# An antibody Fv against an AraC effector-binding domain

The starting design is an antibody Fv set against an AraC effector-binding domain-containing protein from Bacilli, with loops from both the heavy chain (HC) and the light chain (LC) on the target.

Target: MKLYEIDSVRTNNFSKDVGEKIGQLWSQVMSQVQNDDTVIYGIYHDYENDYHGDYTLTIASEQKTVKRLLDIPSQKYELFPVDTTSEIGVIEAWQKVWSLEEESKIERTYQYDFEKYDLDGTVTLYIGIQ

Starting design: VH: EVQLVQSGAEVKKPGSSVKVSCKASGGTFRDDSISWVRQAPGQGLEWMGVISPIYGFTNYAQKFQGRVTITADESTSTAYMELSSLRSEDTAVYYCARSGTGSLVLDSWGQGTLVTVSS VL: NFMLTQPHSVSESPGKTVTISCTRSSGNIGNRTVQWYQQRPGSAPTTVIYENNKRPSGVPDRFSGSIDSSSNSASLTISGLKTEDEADYYCQSHDIFLRHRVFGGGTKLTVL

In silico complex, binder last:
Amino acid sequence: MKLYEIDSVRTNNFSKDVGEKIGQLWSQVMSQVQNDDTVIYGIYHDYENDYHGDYTLTIASEQKTVKRLLDIPSQKYELFPVDTTSEIGVIEAWQKVWSLEEESKIERTYQYDFEKYDLDGTVTLYIGIQ
Amino acid sequence: EVQLVQSGAEVKKPGSSVKVSCKASGGTFRDDSISWVRQAPGQGLEWMGVISPIYGFTNYAQKFQGRVTITADESTSTAYMELSSLRSEDTAVYYCARSGTGSLVLDSWGQGTLVTVSS
Amino acid sequence: NFMLTQPHSVSESPGKTVTISCTRSSGNIGNRTVQWYQQRPGSAPTTVIYENNKRPSGVPDRFSGSIDSSSNSASLTISGLKTEDEADYYCQSHDIFLRHRVFGGGTKLTVL
Repeated sequence: MKLYEIDSVRTNNFSKDVGEKIGQLWSQVMSQVQNDDTVIYGIYHDYENDYHGDYTLTIASEQKTVKRLLDIPSQKYELFPVDTTSEIGVIEAWQKVWSLEEESKIERTYQYDFEKYDLDGTVTLYIGIQ
Repeated sequence: EVQLVQSGAEVKKPGSSVKVSCKASGGTFRDDSISWVRQAPGQGLEWMGVISPIYGFTNYAQKFQGRVTITADESTSTAYMELSSLRSEDTAVYYCARSGTGSLVLDSWGQGTLVTVSS
Repeated sequence: NFMLTQPHSVSESPGKTVTISCTRSSGNIGNRTVQWYQQRPGSAPTTVIYENNKRPSGVPDRFSGSIDSSSNSASLTISGLKTEDEADYYCQSHDIFLRHRVFGGGTKLTVL
């Protein structure tokens, strides 16, 4: 899957400033693109370990940019729908992933995971699995 | 059925800070989100940010990033909004407003707290 | 980042129908829910429409909401207008990327 990087940040879920860093990343990206004219991806990759460690979040689009082409390799994904009527729907989808992982009901690859923000307004979490 | 009661009006000097409280009753505080919304005299509603205690998440409007801090104390069912480096244009009525678990609807509102910033 | 634009004011006679528009500047308005709030002078806002077209308990059925994808707008329609409907009305939507709630500028409804 070929996507065009817009911006990225390195962080982890337990740093004091994770919310600020991710919020600033999205704010910068949304100032550069109209969210009604392309599919947007929030891509989690370069995990140091599992979801407890450092990772890179890259925001990318299908629309060609002057920035780096990102080629996400084919792999198996488990799909988790996001409730877009919920303020915390993305967070709840991730929490379901972590719960299933802790219960050994999914085996994650920790290669690439992404949130897909589609043109029809749907949001889906794609989790790489063995 | 959720009731939100806010702290009283305040008069502040430019450059100071204000901390407004919002005590919730009649609901499940940790499961709800509390937003802060302000309204300058004769102006519209302006969303400032939100806290969701159960998920430990806060989020602020870009305009207020770096000046606003929203916190919650589950033991007293009270949310707080602190705005620093006050200016005269921060003169407004400050509302807290509640959303049920995961809802985007602000379905219960506090009575509002007038904050006046003047020399 | 988007804005919600409302007319500054509208007026209509008792018994008539008024429609208040709320136009989204970017992104499809139909992809996120729209709420409508009523604010009487000196009071906190109250919800009159949520999730585009649903009414909370106690809100009369003469209040209705709709979405028009072609104009990228939401509408609040009040039929059988009463003097008690005189208030400010705000639309609100959600920016899922920034996790912000965004309010329209507000519309003053005058019932003459």

Numbering is sequential along each chain and follows no antibody scheme. Target E87 sits at the centre, met by HC S33, V50, G102 and L104 and by a salt bridge from LC R101. To one side, HC Y55 and F57 cover target I88 and I91. To the other, LC F97 and L98 lie on a hydrophobic patch around target W26, while CDR-L1 hydrogen-bonds to nearby loops.

All structures and outcomes here are computed predictions, untested by experiment. Each step mutates the parent, the best design up to that point.

## CDR-L3 and the W26 patch

Step 1 is LC F97→S, and predicted binding is far weaker. In the parent, the ring rests against target W26, M30, I40 and Y117. The variant cannot be placed reliably, so its contacts are unknown, but a small polar serine probably leaves this patch unfilled. LC F97 stays.

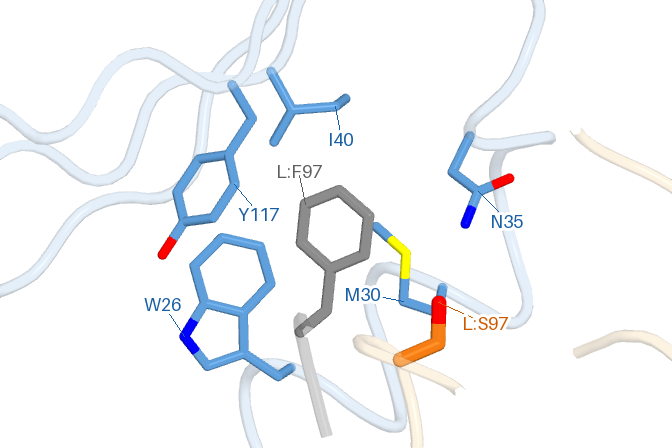
LC F97→S laid onto the parent's pose, with the old side chain gray, the new one orange, and target W26, M30, I40 and Y117 blue. These views use one predicted model apiece and draw its polar contacts as dashes; the description keeps to bonds found in a majority of the models.

Step 2, LC L98→P, is predicted to stabilize the complex. Leucine touches target W26 and S27, whereas proline meets W26 and M30 in a shifted pose. LC N31 trades its hydrogen bond to target L119 for bonds to T84 and D120, and LC F97 loses target M30 and I40. Proline restricts the backbone, so the gain may come from reseating the loop. This variant becomes the parent.

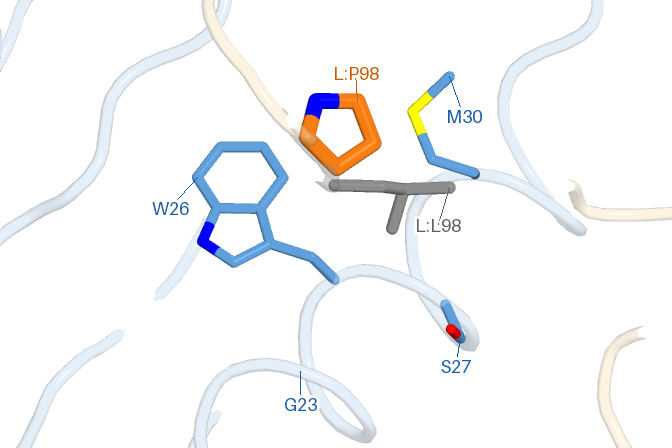
LC L98→P beside target G23, W26, S27 and M30.

## Around target E87 and I88

Step 3 makes HC F57→Y in CDR-H2, and predicted binding is much weaker. The ring leaves target I91, touches G19 and gains a hydrogen bond to E87, while HC S33 loses its own bond to that glutamate. Swapping one polar partner for another may not repay the lost hydrophobic contact. The mutation is dropped.

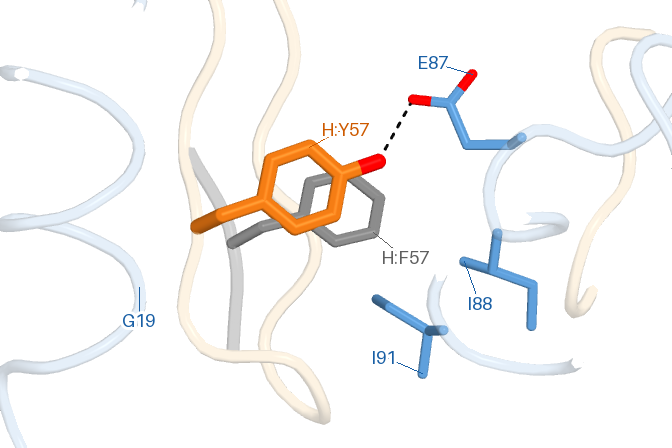
HC F57→Y among target G19, E87, I88 and I91.

Step 4 combines HC L104→Y + LC I96→T + LC R99→G and leaves predicted binding about the same. HC Y104 adds target T85 to its contacts with S86 and E87, LC T96 exchanges target Y117 for V123, and LC G99 gives up a hydrogen bond to the target E87 backbone. HC S33 also loses target E87, and HC F57 loses target I91. Gains and losses may cancel, and the parent stands.

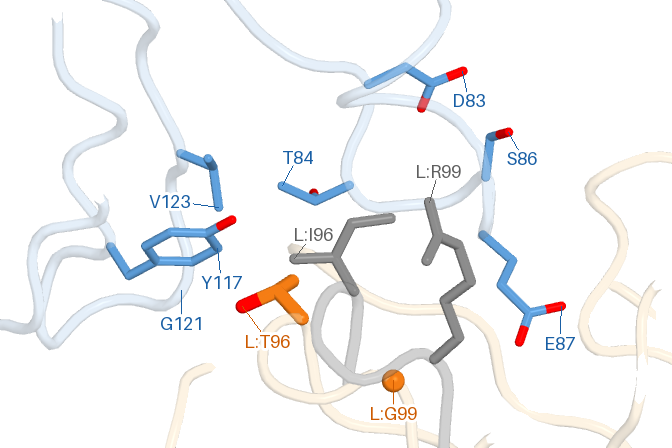
LC I96→T + LC R99→G near target T84, E87, Y117 and V123.

With step 5, HC S33→V + HC F57→Y + LC P98→L, predicted binding is far stronger. The pose shifts. In CDR-H1, HC V33 replaces a hydrogen bond to target E87 with nonpolar contact to I88. HC Y57 now covers target I88 and I91, and the restored LC L98 meets target G23 and W26. HC Y55 also reaches target E92 and Q95, and framework HC Q65 reaches target E20, although CDR-L1 loses some bonds.

The tyrosine that is costly in step 3 sits differently here, perhaps because valine helps gather a hydrophobic cluster around target I88. This step cannot apportion credit among the mutations. All three carry forward.

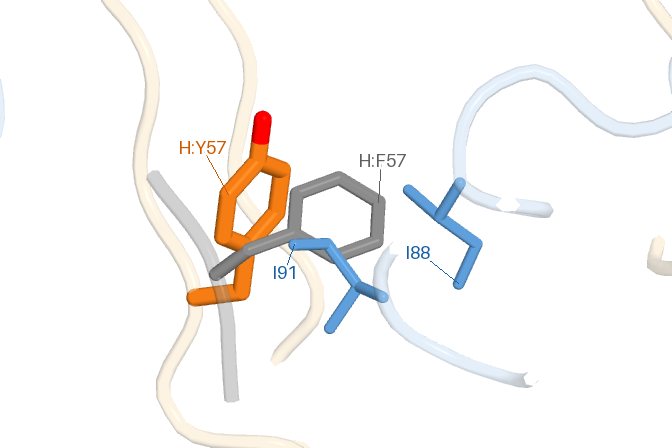
HC F57→Y at target I88 and I91, with the old binder laid onto the new pose.

## CDR-H2, CDR-H3 and the CDR-L1 rim

Step 6, HC G102→S + LC S26→T, makes no clear difference to predicted binding. HC residue 102 only grazes the loop around target T85 in either form, and LC residue 26 loses a marginal contact with target D36. LC N31 picks up target D120. Neither mutated site seems to contribute much, and the parent is kept.

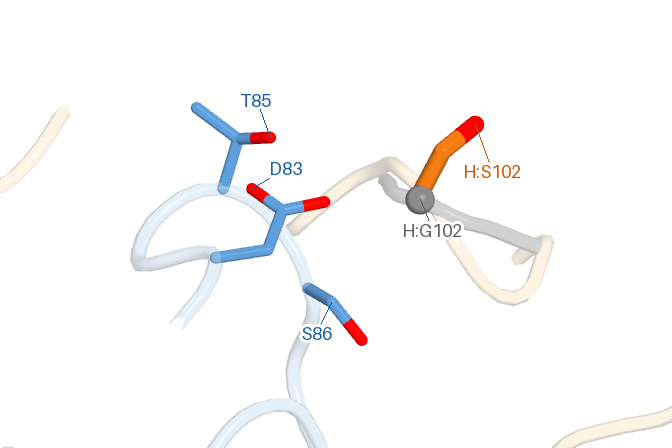
HC G102→S next to target D83, T85 and S86.

Step 7 brings in HC Y55→R + HC Y57→D + HC S103→Y, which is predicted to destabilize the complex severely. The parent's two tyrosines together cover target I88, I91, E92 and Q95, while HC S103 skims target T85 to E87. No dependable pose emerges for the variant. Charged groups are probably poor partners for the isoleucines, and the new CDR-H3 ring may not fit, but these effects cannot be separated. None is kept.

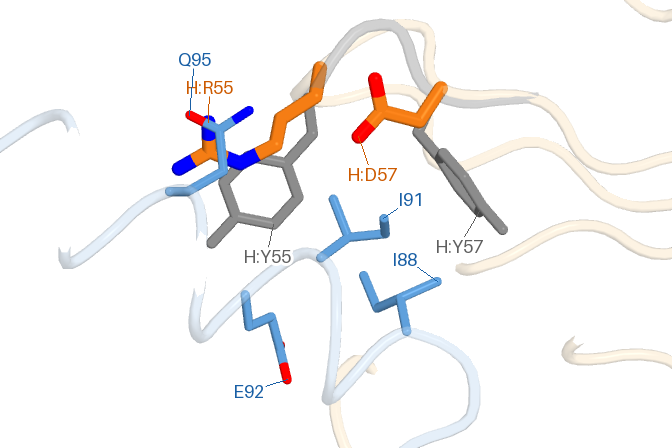
HC Y55→R + HC Y57→D laid onto the parent's pose, facing target I88, I91, E92 and Q95.

Step 8 is the single reversion HC Y57→F, and predicted binding is weaker. Both rings contact target I88 and I91, so the contacts do not explain the difference. The comparison does isolate the hydroxyl, which is favored in this parent although disfavored in step 3. HC Y57 remains.

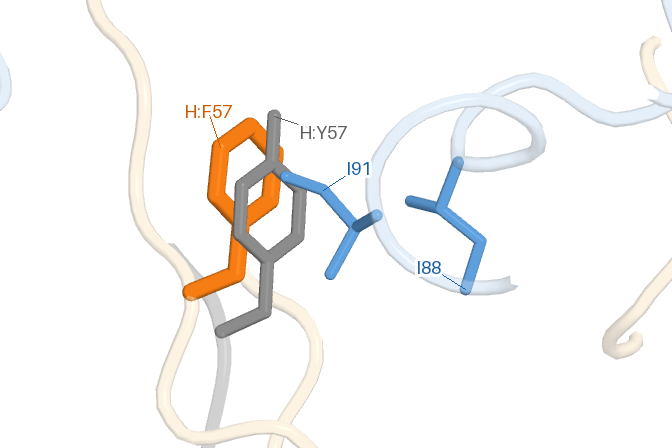
HC Y57→F against target I88 and I91.

In step 9, HC Y57→F + HC S103→I, predicted binding is far weaker. HC F57 holds target I88 but loses I91. HC I103 gains a main-chain hydrogen bond with target T85, while HC S99 loses its bond to target E87. The drop exceeds that of step 8, suggesting that isoleucine adds a cost, possibly by distorting CDR-H3. The parent is unchanged.

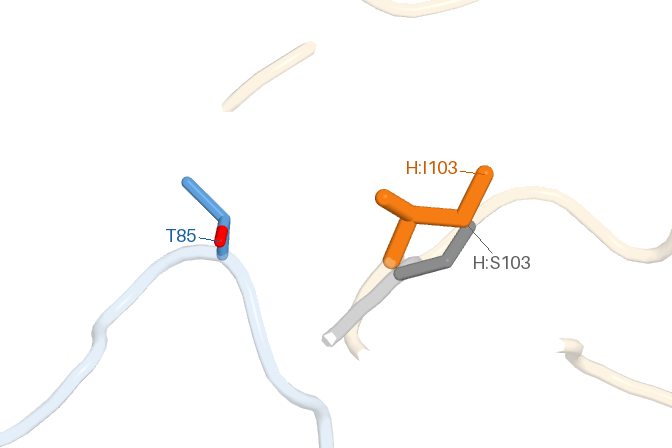
HC S103→I beside target T85.

Step 10, LC R32→Q, leaves predicted binding essentially level. Arginine brushes target T84 and glutamine brushes target G121, so the charge appears to matter little at this rim. Arginine is retained.

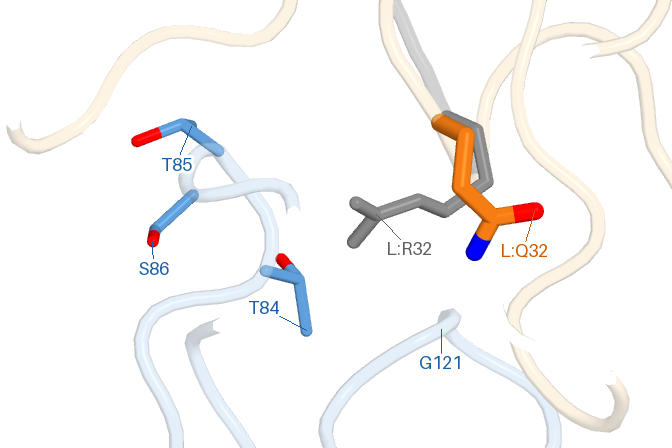
LC R32→Q near target T84, T85, S86 and G121.

## The target's D36 and T85 loops

Step 11 pairs LC H94→F + LC F97→Y and is predicted to stabilize the complex. LC F94 lies against target E87, which histidine hardly reaches. LC Y97 keeps the ring contacts with target W26, M30, I40 and Y117 and adds a hydrogen bond to D36, as does LC N31. Tyrosine plausibly suits a hydrophobic patch with a carboxylate at its edge, though either mutation could supply the gain. Both enter the parent.

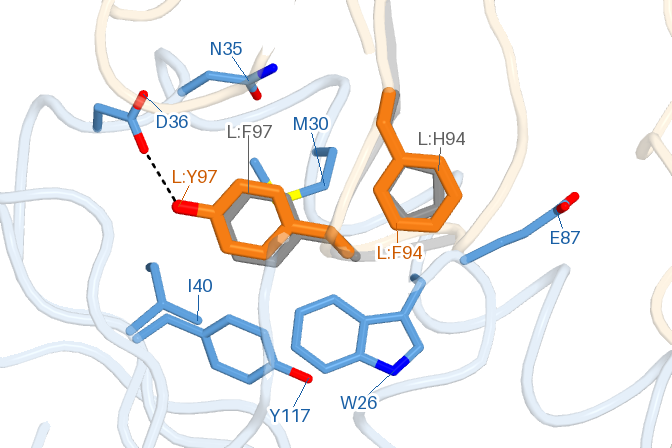
LC H94→F + LC F97→Y with target W26, M30, D36, I40, E87 and Y117.

After step 12, HC T101→I + LC N31→H, predicted binding is about the same. HC residue 101 stays at the fringe of target E92. LC H31 keeps the hydrogen bond to the target L119 backbone, loses the one to D36 and gains contact with D120. A new main-chain bond between HC S103 and target T85 may help offset the loss. Neither mutation is adopted.

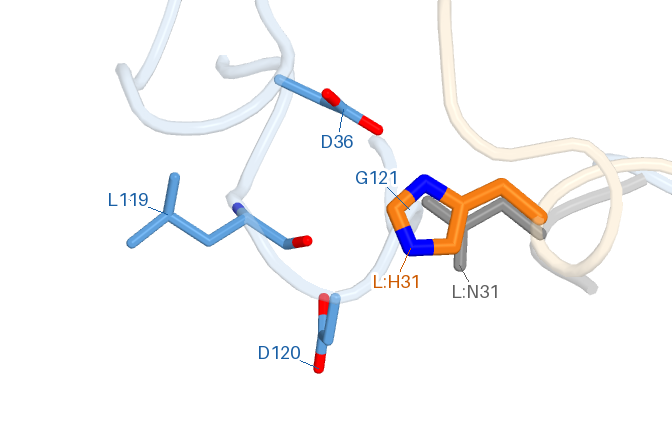
LC N31→H among target D36, L119, D120 and G121.

Step 13, HC G102→H + LC R32→Q, is predicted to be roughly neutral. HC H102 gains a hydrogen bond to target D83, while LC Q32 gives up the bond that arginine makes to the target G121 backbone in this parent. LC N28 and N31 also let go of target D36. Polar contacts seem to be traded without net benefit, so the parent stays.

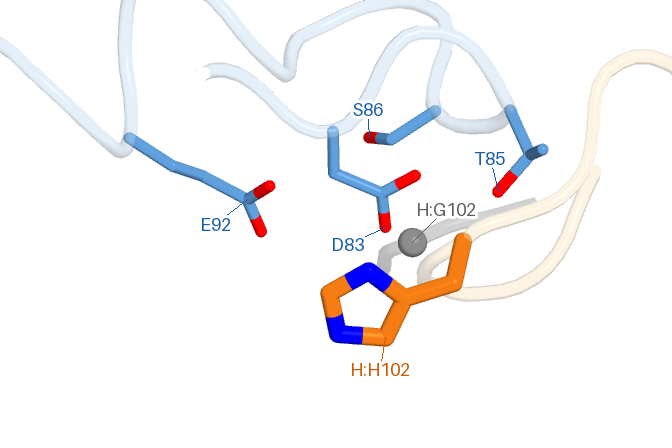
HC G102→H near target D83, T85, S86 and E92.

Step 14 makes HC L104→N + LC L98→F + LC R99→G, with little change in predicted binding. HC N104 still hydrogen-bonds to target T85 but touches S86 in place of E87. LC F98 adds target G23 to W26 and S27. LC G99 forfeits arginine's contact with target V90 and its salt bridge to E115, a loss that extra LC contacts at target T85 and S86 may balance. The set is not carried forward.

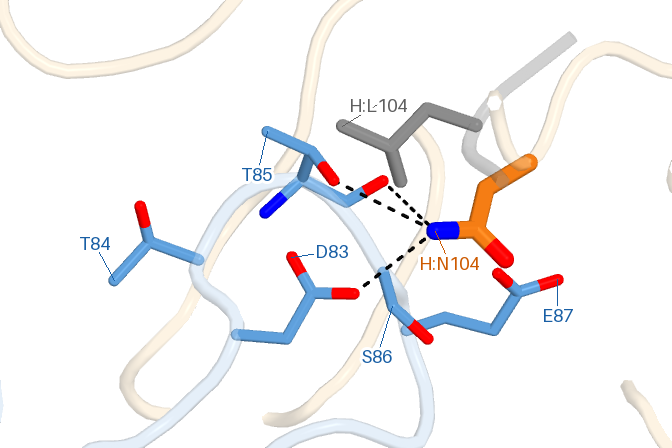
HC L104→N along target D83, T84, T85, S86 and E87.

Step 15 is LC S26→V, and predicted binding holds steady. Valine cannot make serine's side-chain hydrogen bonds, and the bonds to target Q34 and the N35 backbone disappear, along with those from LC N28 and N31 to target D36. Such rim bonds may be worth little because water can replace them. The parent is kept.

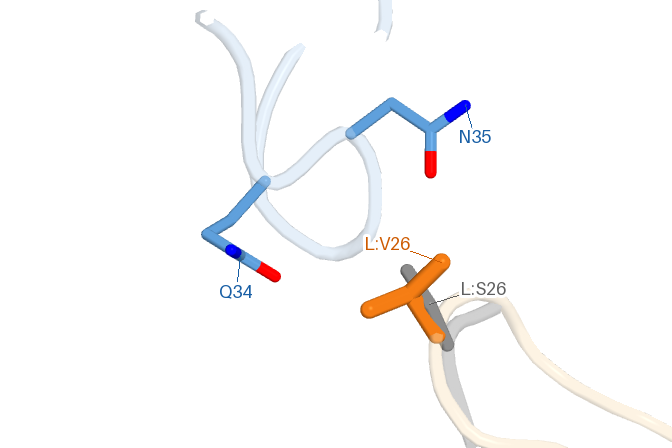
LC S26→V beside target Q34 and N35.

## The whole interface

The best design is the variant from step 11, with predicted binding far stronger than at the start. It carries HC S33→V + HC F57→Y + LC H94→F + LC F97→Y.

Final design: VH: EVQLVQSGAEVKKPGSSVKVSCKASGGTFRDDVISWVRQAPGQGLEWMGVISPIYGYTNYAQKFQGRVTITADESTSTAYMELSSLRSEDTAVYYCARSGTGSLVLDSWGQGTLVTVSS VL: NFMLTQPHSVSESPGKTVTISCTRSSGNIGNRTVQWYQQRPGSAPTTVIYENNKRPSGVPDRFSGSIDSSSNSASLTISGLKTEDEADYYCQSFDIYLRHRVFGGGTKLTVL

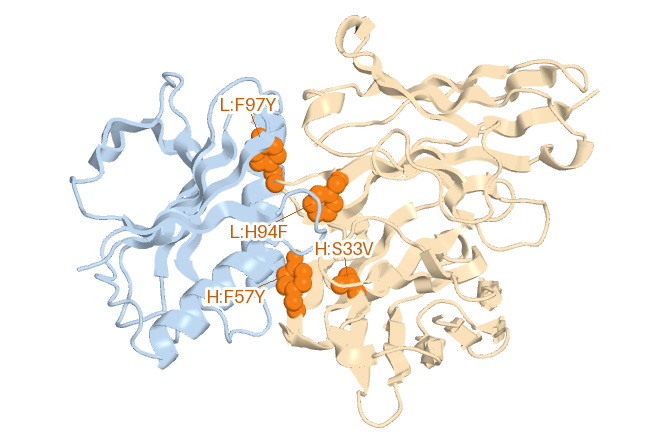
The final complex, with the target pale blue, the binder pale orange, and side chains that differ from the start as orange spheres.

The predictions favor a binder that covers two hydrophobic patches. The one around target W26 calls for an aromatic ring at LC 97, where tyrosine also reaches target D36, with a nonpolar neighbor at LC 98. The one at target I88 and I91 is best served by HC Y55 and Y57 together with HC V33. Between them, the best design holds target E87 with the LC R101 salt bridge, flanked by LC F94 and HC L104.

The predictions disfavor serine at LC 97, and HC Y57 when it accompanies HC S33 and LC P98. Charges at HC 55 and 57 and bulk at HC 103 also look risky, though they appear only in combinations. The mutations at LC 26, 31 and 32 and at HC 101 and 102 are tolerated, but rearranging these rim contacts brings no predicted gain.